Editing an antibody Fv against an S100-A14-like protein

An aspartate in a loop between two helices is the most distinctive residue of this site, with the starting antibody hydrogen bonding to it through both backbone and side chain. The target is Protein S100-A14-like from Mormyridae, or possibly one domain of it. All structures here are computed, and every effect on binding comes from scoring a predicted interface rather than from measurement.

Target sequence: MAEKVSDLEKAINTLVTEFHKAGGENSKGLNTDQFKNLLSAQLPTLAKSSGGEQGLSTMLQTMGVKDGEEISFSSFWKLIQTQASNLFDQMSPKTTKCTCVVF

Starting Fv: VH: QVKLVESGGGVVQPGRSLRLSCEASGFTSKKGSTHWVRQAPGKGLEWVAVIWLSLGLIYYADSVKGRFTISRDNSKNTVFMQMDSLRAEDTAVYYCHREVYINNKLYDYWGQGTLVTVSS VL: DIQMTQSPSTLSASVGDRVTITCRASQFIFDEVAWYQQKPGKAPKLLIYKASNLASGVPSRFSGSGSETHFTLTISSLQPDDVATYYCQEDYKSPYTFGQGTKVEIK

Co-folded model of the target and the binder:
Amino acid sequence: MAEKVSDLEKAINTLVTEFHKAGGENSKGLNTDQFKNLLSAQLPTLAKSSGGEQGLSTMLQTMGVKDGEEISFSSFWKLIQTQASNLFDQMSPKTTKCTCVVF
Amino acid sequence: QVKLVESGGGVVQPGRSLRLSCEASGFTSKKGSTHWVRQAPGKGLEWVAVIWLSLGLIYYADSVKGRFTISRDNSKNTVFMQMDSLRAEDTAVYYCHREVYINNKLYDYWGQGTLVTVSS
Amino acid sequence: DIQMTQSPSTLSASVGDRVTITCRASQFIFDEVAWYQQKPGKAPKLLIYKASNLASGVPSRFSGSGSETHFTLTISSLQPDDVATYYCQEDYKSPYTFGQGTKVEIK
Repeated sequence: MAEKVSDLEKAINTLVTEFHKAGGENSKGLNTDQFKNLLSAQLPTLAKSSGGEQGLSTMLQTMGVKDGEEISFSSFWKLIQTQASNLFDQMSPKTTKCTCVVF
Repeated sequence: QVKLVESGGGVVQPGRSLRLSCEASGFTSKKGSTHWVRQAPGKGLEWVAVIWLSLGLIYYADSVKGRFTISRDNSKNTVFMQMDSLRAEDTAVYYCHREVYINNKLYDYWGQGTLVTVSS
Repeated sequence: DIQMTQSPSTLSASVGDRVTITCRASQFIFDEVAWYQQKPGKAPKLLIYKASNLASGVPSRFSGSGSETHFTLTISSLQPDDVATYYCQEDYKSPYTFGQGTKVEIK
């Protein structure tokens, strides 16, 4: 029986567990196909806006992932941090742009 | 033994073209990235371009974009850089630099460099 | 483009001294910095990648640290073999910009 956890604790746990699930038996990270599957399943809005070769290229660069390098959790976290920062900026009361953040 | 060899350097007039080759030997993997890095005489390093060998992604420095084109022949493990519309400021030693991940560690390999001189 | 500014341009120290070279990025680049050593007439050699990972075959007296926009390369005890020019490079977004270099000399 799991103990009750806060919403933020649940969110962190979900990020970690979904990353691990996407990697299957590989404890070190994701290959590109596993990453694409994770996006489609868990971040579908981001997957739609990042589809195609250019969108994948942009996400790999954001994560600092090079050719032949597995996508580590720390690399994945760079993508999450960028998305969270963008969302924070778009929710700012000081913004004069009518921009809706879509993941 | 792993080795990178650049070739194709030489002396040319402005506006002319050269093609550089980076031939890799002793590599069994066609994965990783190959960069071109140049160094003008007495100056620092300047990154020029890269190809990601398994994903096919290619990026260029703004100073060469539209003039230089990377291509490859994976059957010979060779990366090429076609340099068109050469300018005096392209004068440099050009290195090929290959990065390879093995067991999640990064290994880097450099050729000896090939000199390109563009004289007006 | 991301600008990488190294300091100092030239550094003179004694054998055994602790040497620190700094590199500042014009933008936030997480840990996406590499450090290279270049001796006269030779190709560069990778020392550090992703800010703090020691490359294979590099002596343990070399270390890297930093994140975001401020990065350091440290040589804990300078040796004669360490006389070279050192470059940082961001490899976060193309173009992957080098710093201008730091020449290290023995007094």

Numbering runs sequentially along each chain and follows no antibody scheme. The aspartate is target D67, in the loop from G64 to E70, and it meets CDR-H2. The site also includes helical target residues from E53 to T62, along with K78 and Q81. Each design is built on the best so far, the incumbent, and compared with it.

The first design is light-chain K93N, in CDR-L3, where the lysine only grazes target Q61. It is predicted to bind more weakly. The model finds no reliable placement for the complex, and so faint an original contact does not explain the loss.

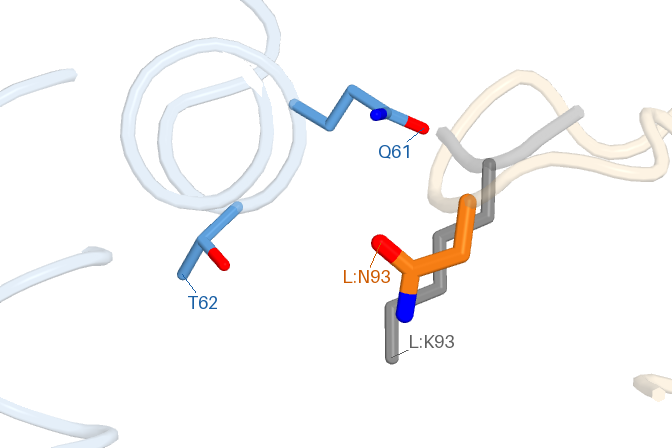
Light-chain K93N near target Q61 and T62, with the old side chain gray, the new one orange and target residues blue. Each close-up shows one of several predicted models, with close polar atoms joined by dashes; the text goes by what most predictions agree on, which may be fewer bonds.

Light-chain K93L replaces the same lysine at the edge of target Q61 with a hydrophobic residue. Weaker binding is predicted here too, again without a dependable pose. Since neither a polar nor a hydrophobic substitute serves, the lysine's charge or length may matter indirectly.

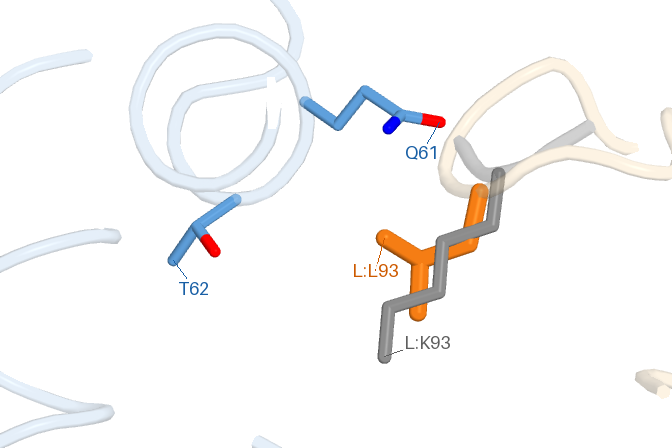
Light-chain K93L with target Q61 and T62.

Heavy-chain Y101N removes a CDR-H3 ring that rests against target K66 and E69. Predicted binding is about the same, and the starting Fv remains the incumbent. The asparagine merely brushes E69, while heavy-chain L55 gains a backbone hydrogen bond to target D67 and light-chain E32 bonds to the backbone of target G64. These gains may offset the lost packing.

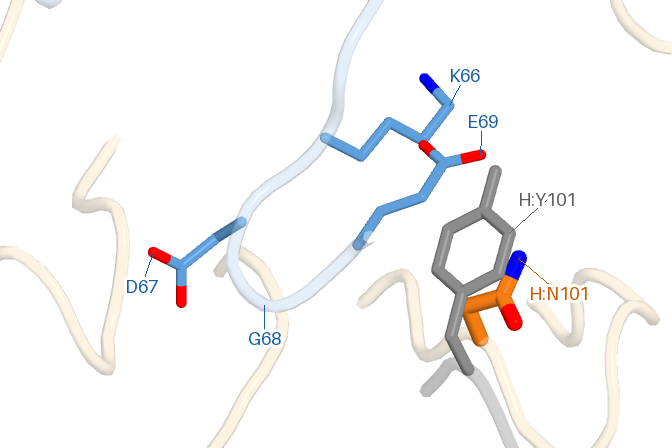
Heavy-chain Y101N beside target K66, D67, G68 and E69.

The next design is light-chain E32N+S94A. In CDR-L1, E32 lies against target G64 and forms a salt bridge with K78, while S94 in CDR-L3 hardly reaches target Q61. The pair is predicted to bind more tightly and becomes the incumbent. N32 keeps only faint contact, but the backbone of A94 hydrogen bonds to Q61. Light-chain Y92 adds a hydrogen bond to the target T62 backbone and packing against G64, and light-chain K93 settles against Q61. A better-seated CDR-L3 may be the reason, though this design cannot separate the edits.

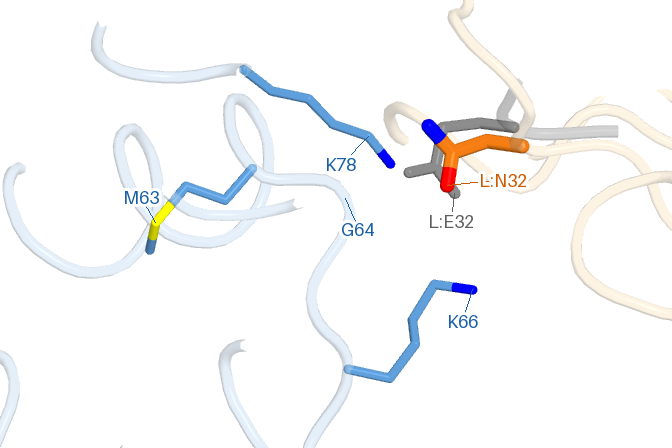
Light-chain E32N with target M63, G64, K66 and K78.

Heavy-chain I102K + light-chain A94G changes a CDR-H3 residue with no lasting target contact and the alanine whose backbone bonds to target Q61. The prediction hardly moves, so neither edit is kept. K102 finds no steady partner, G94 only skims Q61, and light-chain Y92 and K93 lose their packing against target G64 and Q61, respectively. Glycine may loosen the loop, at no evident cost in this pairing.

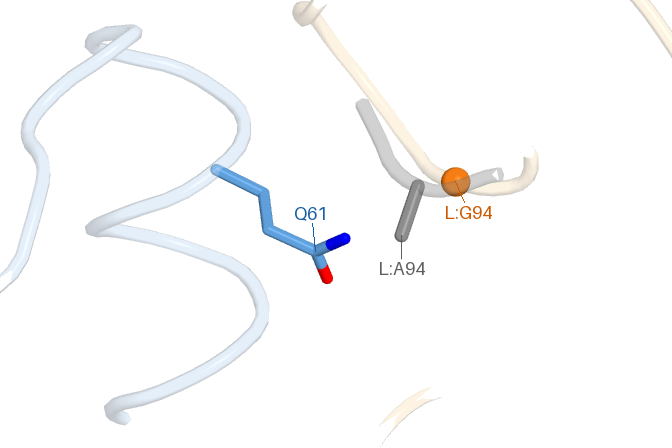
Light-chain A94G next to target Q61.

Light-chain Y92I replaces the tyrosine that lies against target T62 and G64 and bonds to the T62 backbone. It is predicted to bind about as well as the incumbent, which stays. Isoleucine makes only glancing contact with target Q61, T62 and G64, suggesting that the ring and its hydrogen bond are dispensable.

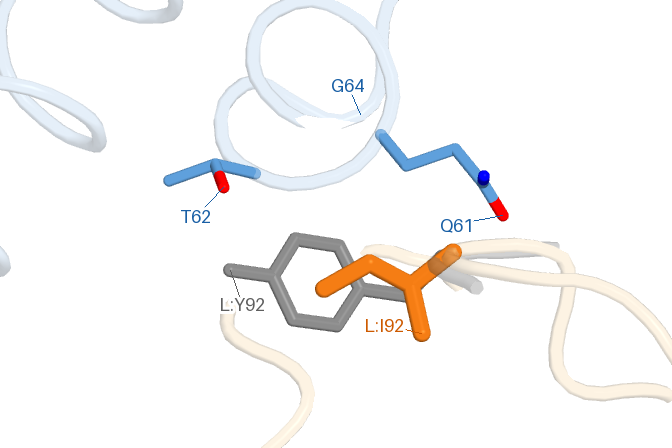
Light-chain Y92I with target Q61, T62 and G64.

Light-chain D31F+Y92I combines that same tyrosine edit with replacement of the CDR-L1 aspartate that pairs with target K78. This design is predicted to bind far more weakly, and no trustworthy pose emerges. Because Y92I alone is neutral, suspicion falls on D31F, by itself or in combination. A bulky hydrophobic ring may fit poorly beside the charged end of K78.

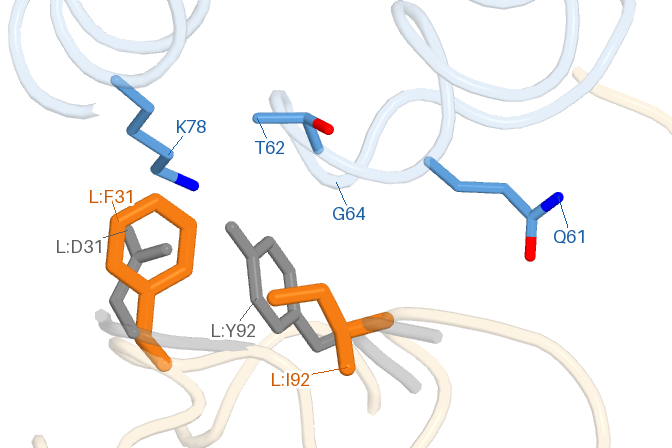
Light-chain Y92I and D31F with target Q61, T62, G64 and K78.

Heavy-chain L57V shortens a CDR-H2 side chain that leans on target S57. Tighter binding is predicted, and the edit joins the incumbent. Valine contacts target E53 and Q54 as well as S57. Heavy-chain W52 now reaches target S57 and Q61, and heavy-chain L55 reaches target L56, although light-chain Y92 and K93 give up their packing against target G64 and Q61. The compact, branched side chain probably lets CDR-H2 sit closer along the helix.

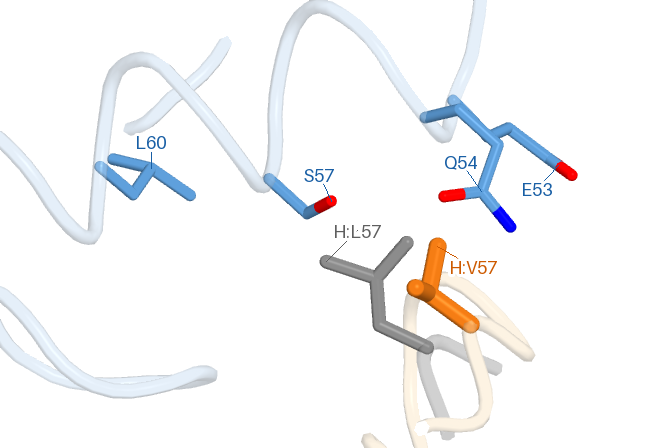
Heavy-chain L57V with target E53, Q54, S57 and L60.

Heavy-chain G32K adds a long side chain in CDR-H1, where the glycine shares a backbone-to-backbone hydrogen bond with target D67. The result is predicted to bind more weakly and is set aside. Lysine scarcely meets D67 despite their opposite charges. Packing is also lost between heavy-chain K31 and target G68, light-chain D91 and target K66, and light-chain Y92 and target Q61. The close approach of the backbones likely depends on glycine's small size or flexibility.

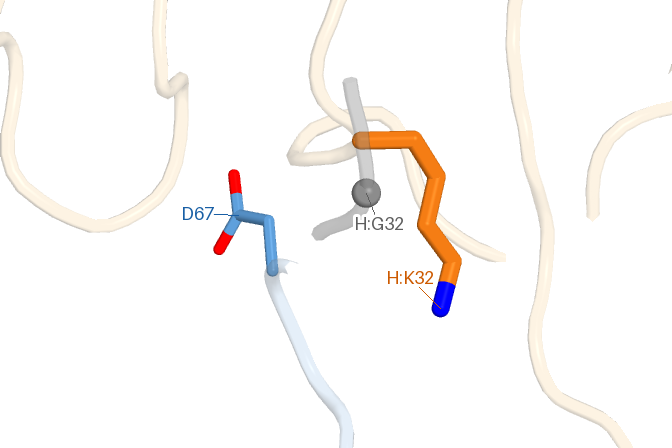
Heavy-chain G32K beside target D67.

One position along, heavy-chain S33H replaces a serine that has no persistent contact with the target. This design is predicted to bind more tightly and takes over as the incumbent. Histidine lies against target K66 and D67 and hydrogen bonds to the D67 backbone, while heavy-chain G32 gains a backbone hydrogen bond to D67. The polar ring seems to fill space that serine leaves empty while satisfying the loop's backbone.

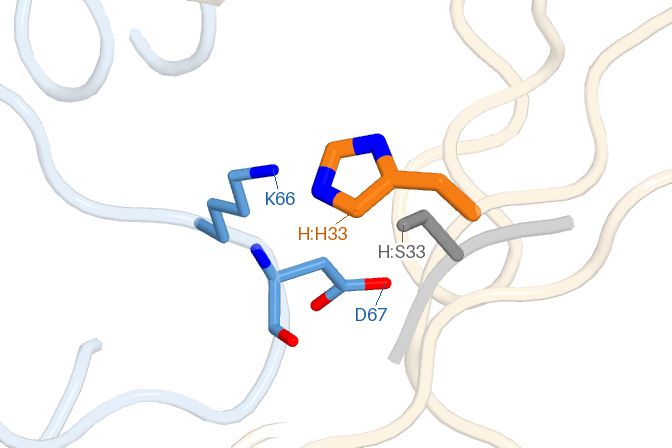
Heavy-chain S33H with target K66 and D67.

Next comes heavy-chain W52R + light-chain K50Y. The tryptophan covers target S57, L60, Q61 and D67. The CDR-L2 lysine bonds to the target G64 backbone and pairs with E69, but sits near the like charge of K78. Predicted binding is essentially unchanged, and the incumbent stands. R52 keeps contact with L60, forms a salt bridge with D67 and bonds to the backbone of target V65 and K66. Y50 keeps the G64 bond, lies against K66 and E69, and hydrogen bonds to E69. However, heavy-chain H33 and L53 lose hydrogen bonds to D67, and heavy-chain E99 loses a salt bridge with K66. One polar network appears to be traded for another.

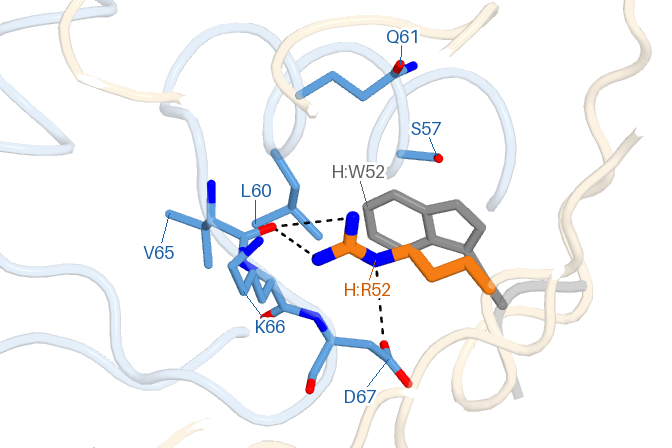
Heavy-chain W52R with target S57, L60, Q61, V65, K66 and D67.

Light-chain N32E restores the original glutamate where asparagine just brushes target G64 and K78. No real change in binding is predicted, so N32 stays. The G64 packing and K78 salt bridge return, and light-chain D91 gains a backbone bond to target K66, but heavy-chain E99 loses its bridge to K66. This hints that S94A drove the earlier gain, although the background has since changed.

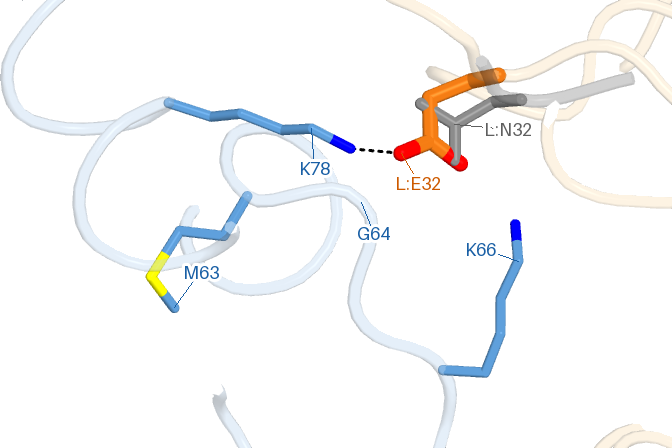
Light-chain N32E with target M63, G64, K66 and K78.

Heavy-chain K31G strips away a CDR-H1 side chain that rests on target G68. The design is predicted to bind much as before and is not kept. Glycine only skirts target D67. Heavy-chain L106 picks up contact with target K66, while light-chain D91 loses its packing there and heavy-chain L55 leaves target E53. The lysine's contact is probably peripheral.

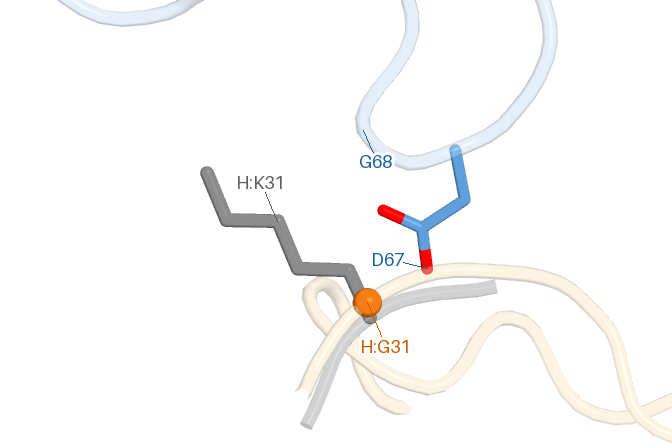
Heavy-chain K31G near target D67 and G68.

Light-chain D91I replaces a CDR-L3 aspartate that sits against target K66 in a salt bridge. Predicted binding holds level, leaving the incumbent in place. Isoleucine hydrogen bonds to K66 through its backbone, and the bridge from heavy-chain E99 disappears as well. Exposed salt bridges compete with water, which may explain why these seem to contribute little.

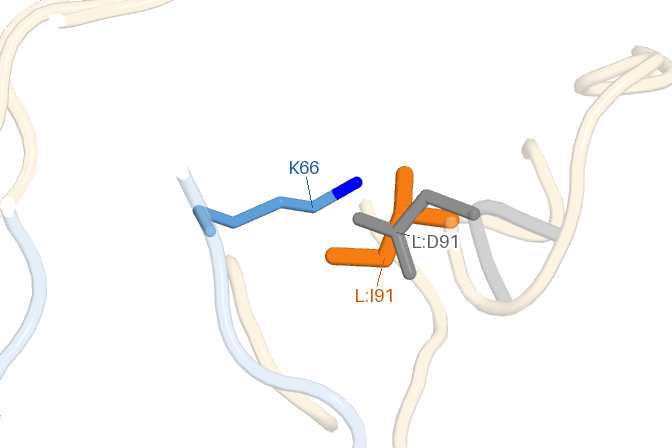
Light-chain D91I beside target K66.

Heavy-chain Y101G removes the whole side chain lying against target K66 and E69. Again the predicted binding is about equal, and tyrosine stays. Glycine is left at the fringe of E69. Heavy-chain N104 loses its hydrogen bond to target E70 and light-chain K50 its bridge to E69, but heavy-chain G32 and L55 gain backbone bonds to target D67. As with asparagine, a closer hold on D67 may compensate.

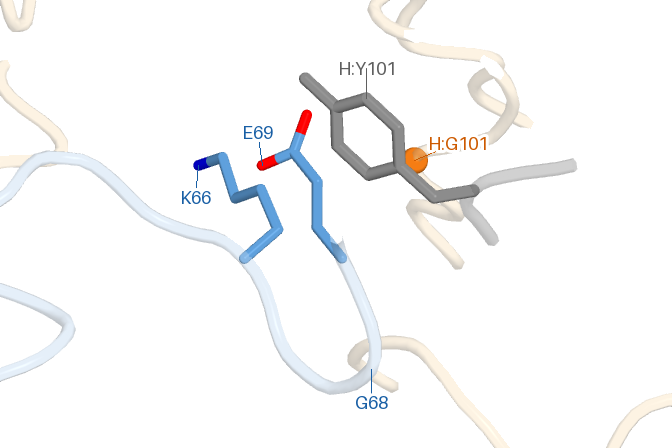
Heavy-chain Y101G with target K66, G68 and E69.

Heavy-chain G32K+Y101I changes both the glycine bonded to target D67 and the tyrosine against target K66 and E69. Far weaker binding is predicted. K32 hardly contacts D67, and I101 keeps only the E69 packing. Heavy-chain K31, L55 and N104 lose their contacts with target G68, E53 and E70, respectively. G32K is the likely main cause, given its earlier result, but isoleucine is untested alone and may deepen the loss.

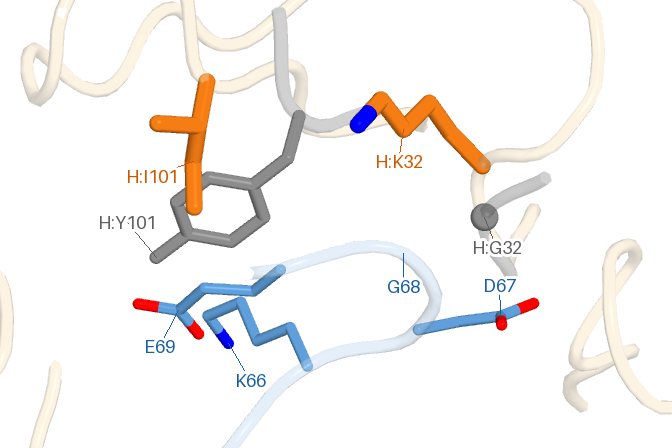
Heavy-chain Y101I and G32K with target K66, D67, G68 and E69.

Light-chain D31N neutralizes the aspartate paired with target K78 while keeping its shape. It is predicted to bind about as tightly as the incumbent and is not adopted. Asparagine only grazes K78, which also no longer sits close to light-chain K50. Relief of that repulsion may offset the lost bridge. The trouble with D31F therefore looks more like bulk or hydrophobicity than missing charge.

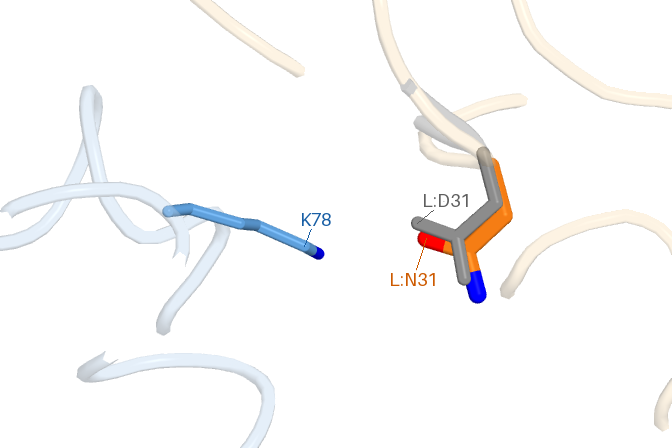
Light-chain D31N next to target K78.

Heavy-chain Y59W+Y101T edits a CDR-H2 tyrosine that hydrogen bonds to target Q54, S57 and Q61, along with the tyrosine against target K66 and E69. The pair leaves predicted binding about where it was. W59 lies against Q54 and Q61 without those hydrogen bonds, and T101 touches E69. Light-chain K50 loses its E69 bridge, while heavy-chain L55 gains a backbone bond to target D67. Aromatic packing may be enough at position 59, though that edit is not isolated.

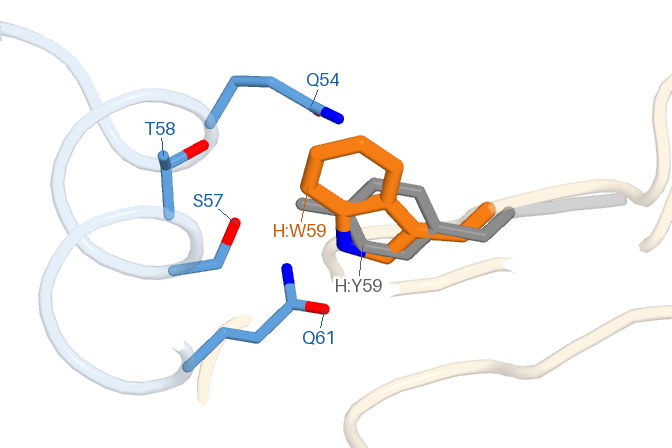
Heavy-chain Y59W with target Q54, S57, T58 and Q61.

The overall best design carries heavy-chain S33H+L57V and light-chain E32N+S94A. It is predicted to bind far more tightly than the starting Fv, with moderate confidence in the modelled interface.

Final Fv: VH: QVKLVESGGGVVQPGRSLRLSCEASGFTSKKGHTHWVRQAPGKGLEWVAVIWLSLGVIYYADSVKGRFTISRDNSKNTVFMQMDSLRAEDTAVYYCHREVYINNKLYDYWGQGTLVTVSS VL: DIQMTQSPSTLSASVGDRVTITCRASQFIFDNVAWYQQKPGKAPKLLIYKASNLASGVPSRFSGSGSETHFTLTISSLQPDDVATYYCQEDYKAPYTFGQGTKVEIK

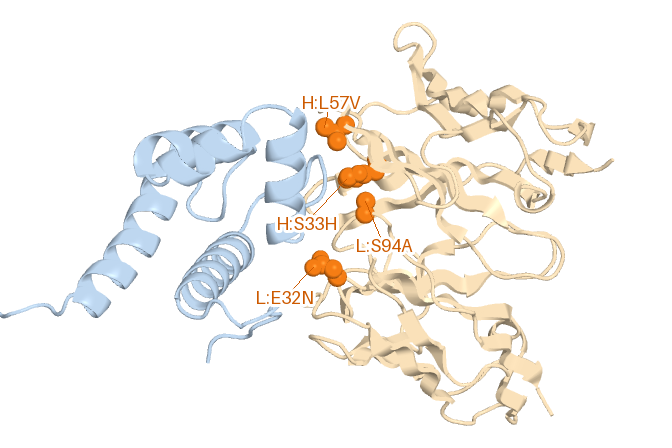
The whole final complex, with the target pale blue, the binder pale orange and side chains that differ from the start as orange spheres.

Against this target, the predictions favor a close fit around D67 and along the helix from E53 to Q61. At the target loop, that means glycine at heavy-chain 32, histidine at 33, and the hydrogen bonds from heavy-chain L53 and S54. Along the helix they favor compact valine at heavy-chain 57, flanked by L55 and large side chains at 52 and 59. In light-chain CDR-L3 they favor keeping K93, for reasons the contacts leave unclear, and alanine at 94, whose support comes from a paired edit.

Heavy-chain 31 and 101 and light-chain 32, 91 and 92 each tolerate quite different side chains, and adding or removing salt bridges to target K66 or K78 makes little predicted difference by itself. Light-chain 31 appears to need a small polar residue, charged or not. The predictions argue against a large hydrophobic ring there, against asparagine or leucine at light-chain 93, and against lysine at heavy-chain 32, where the backbone comes close to target D67.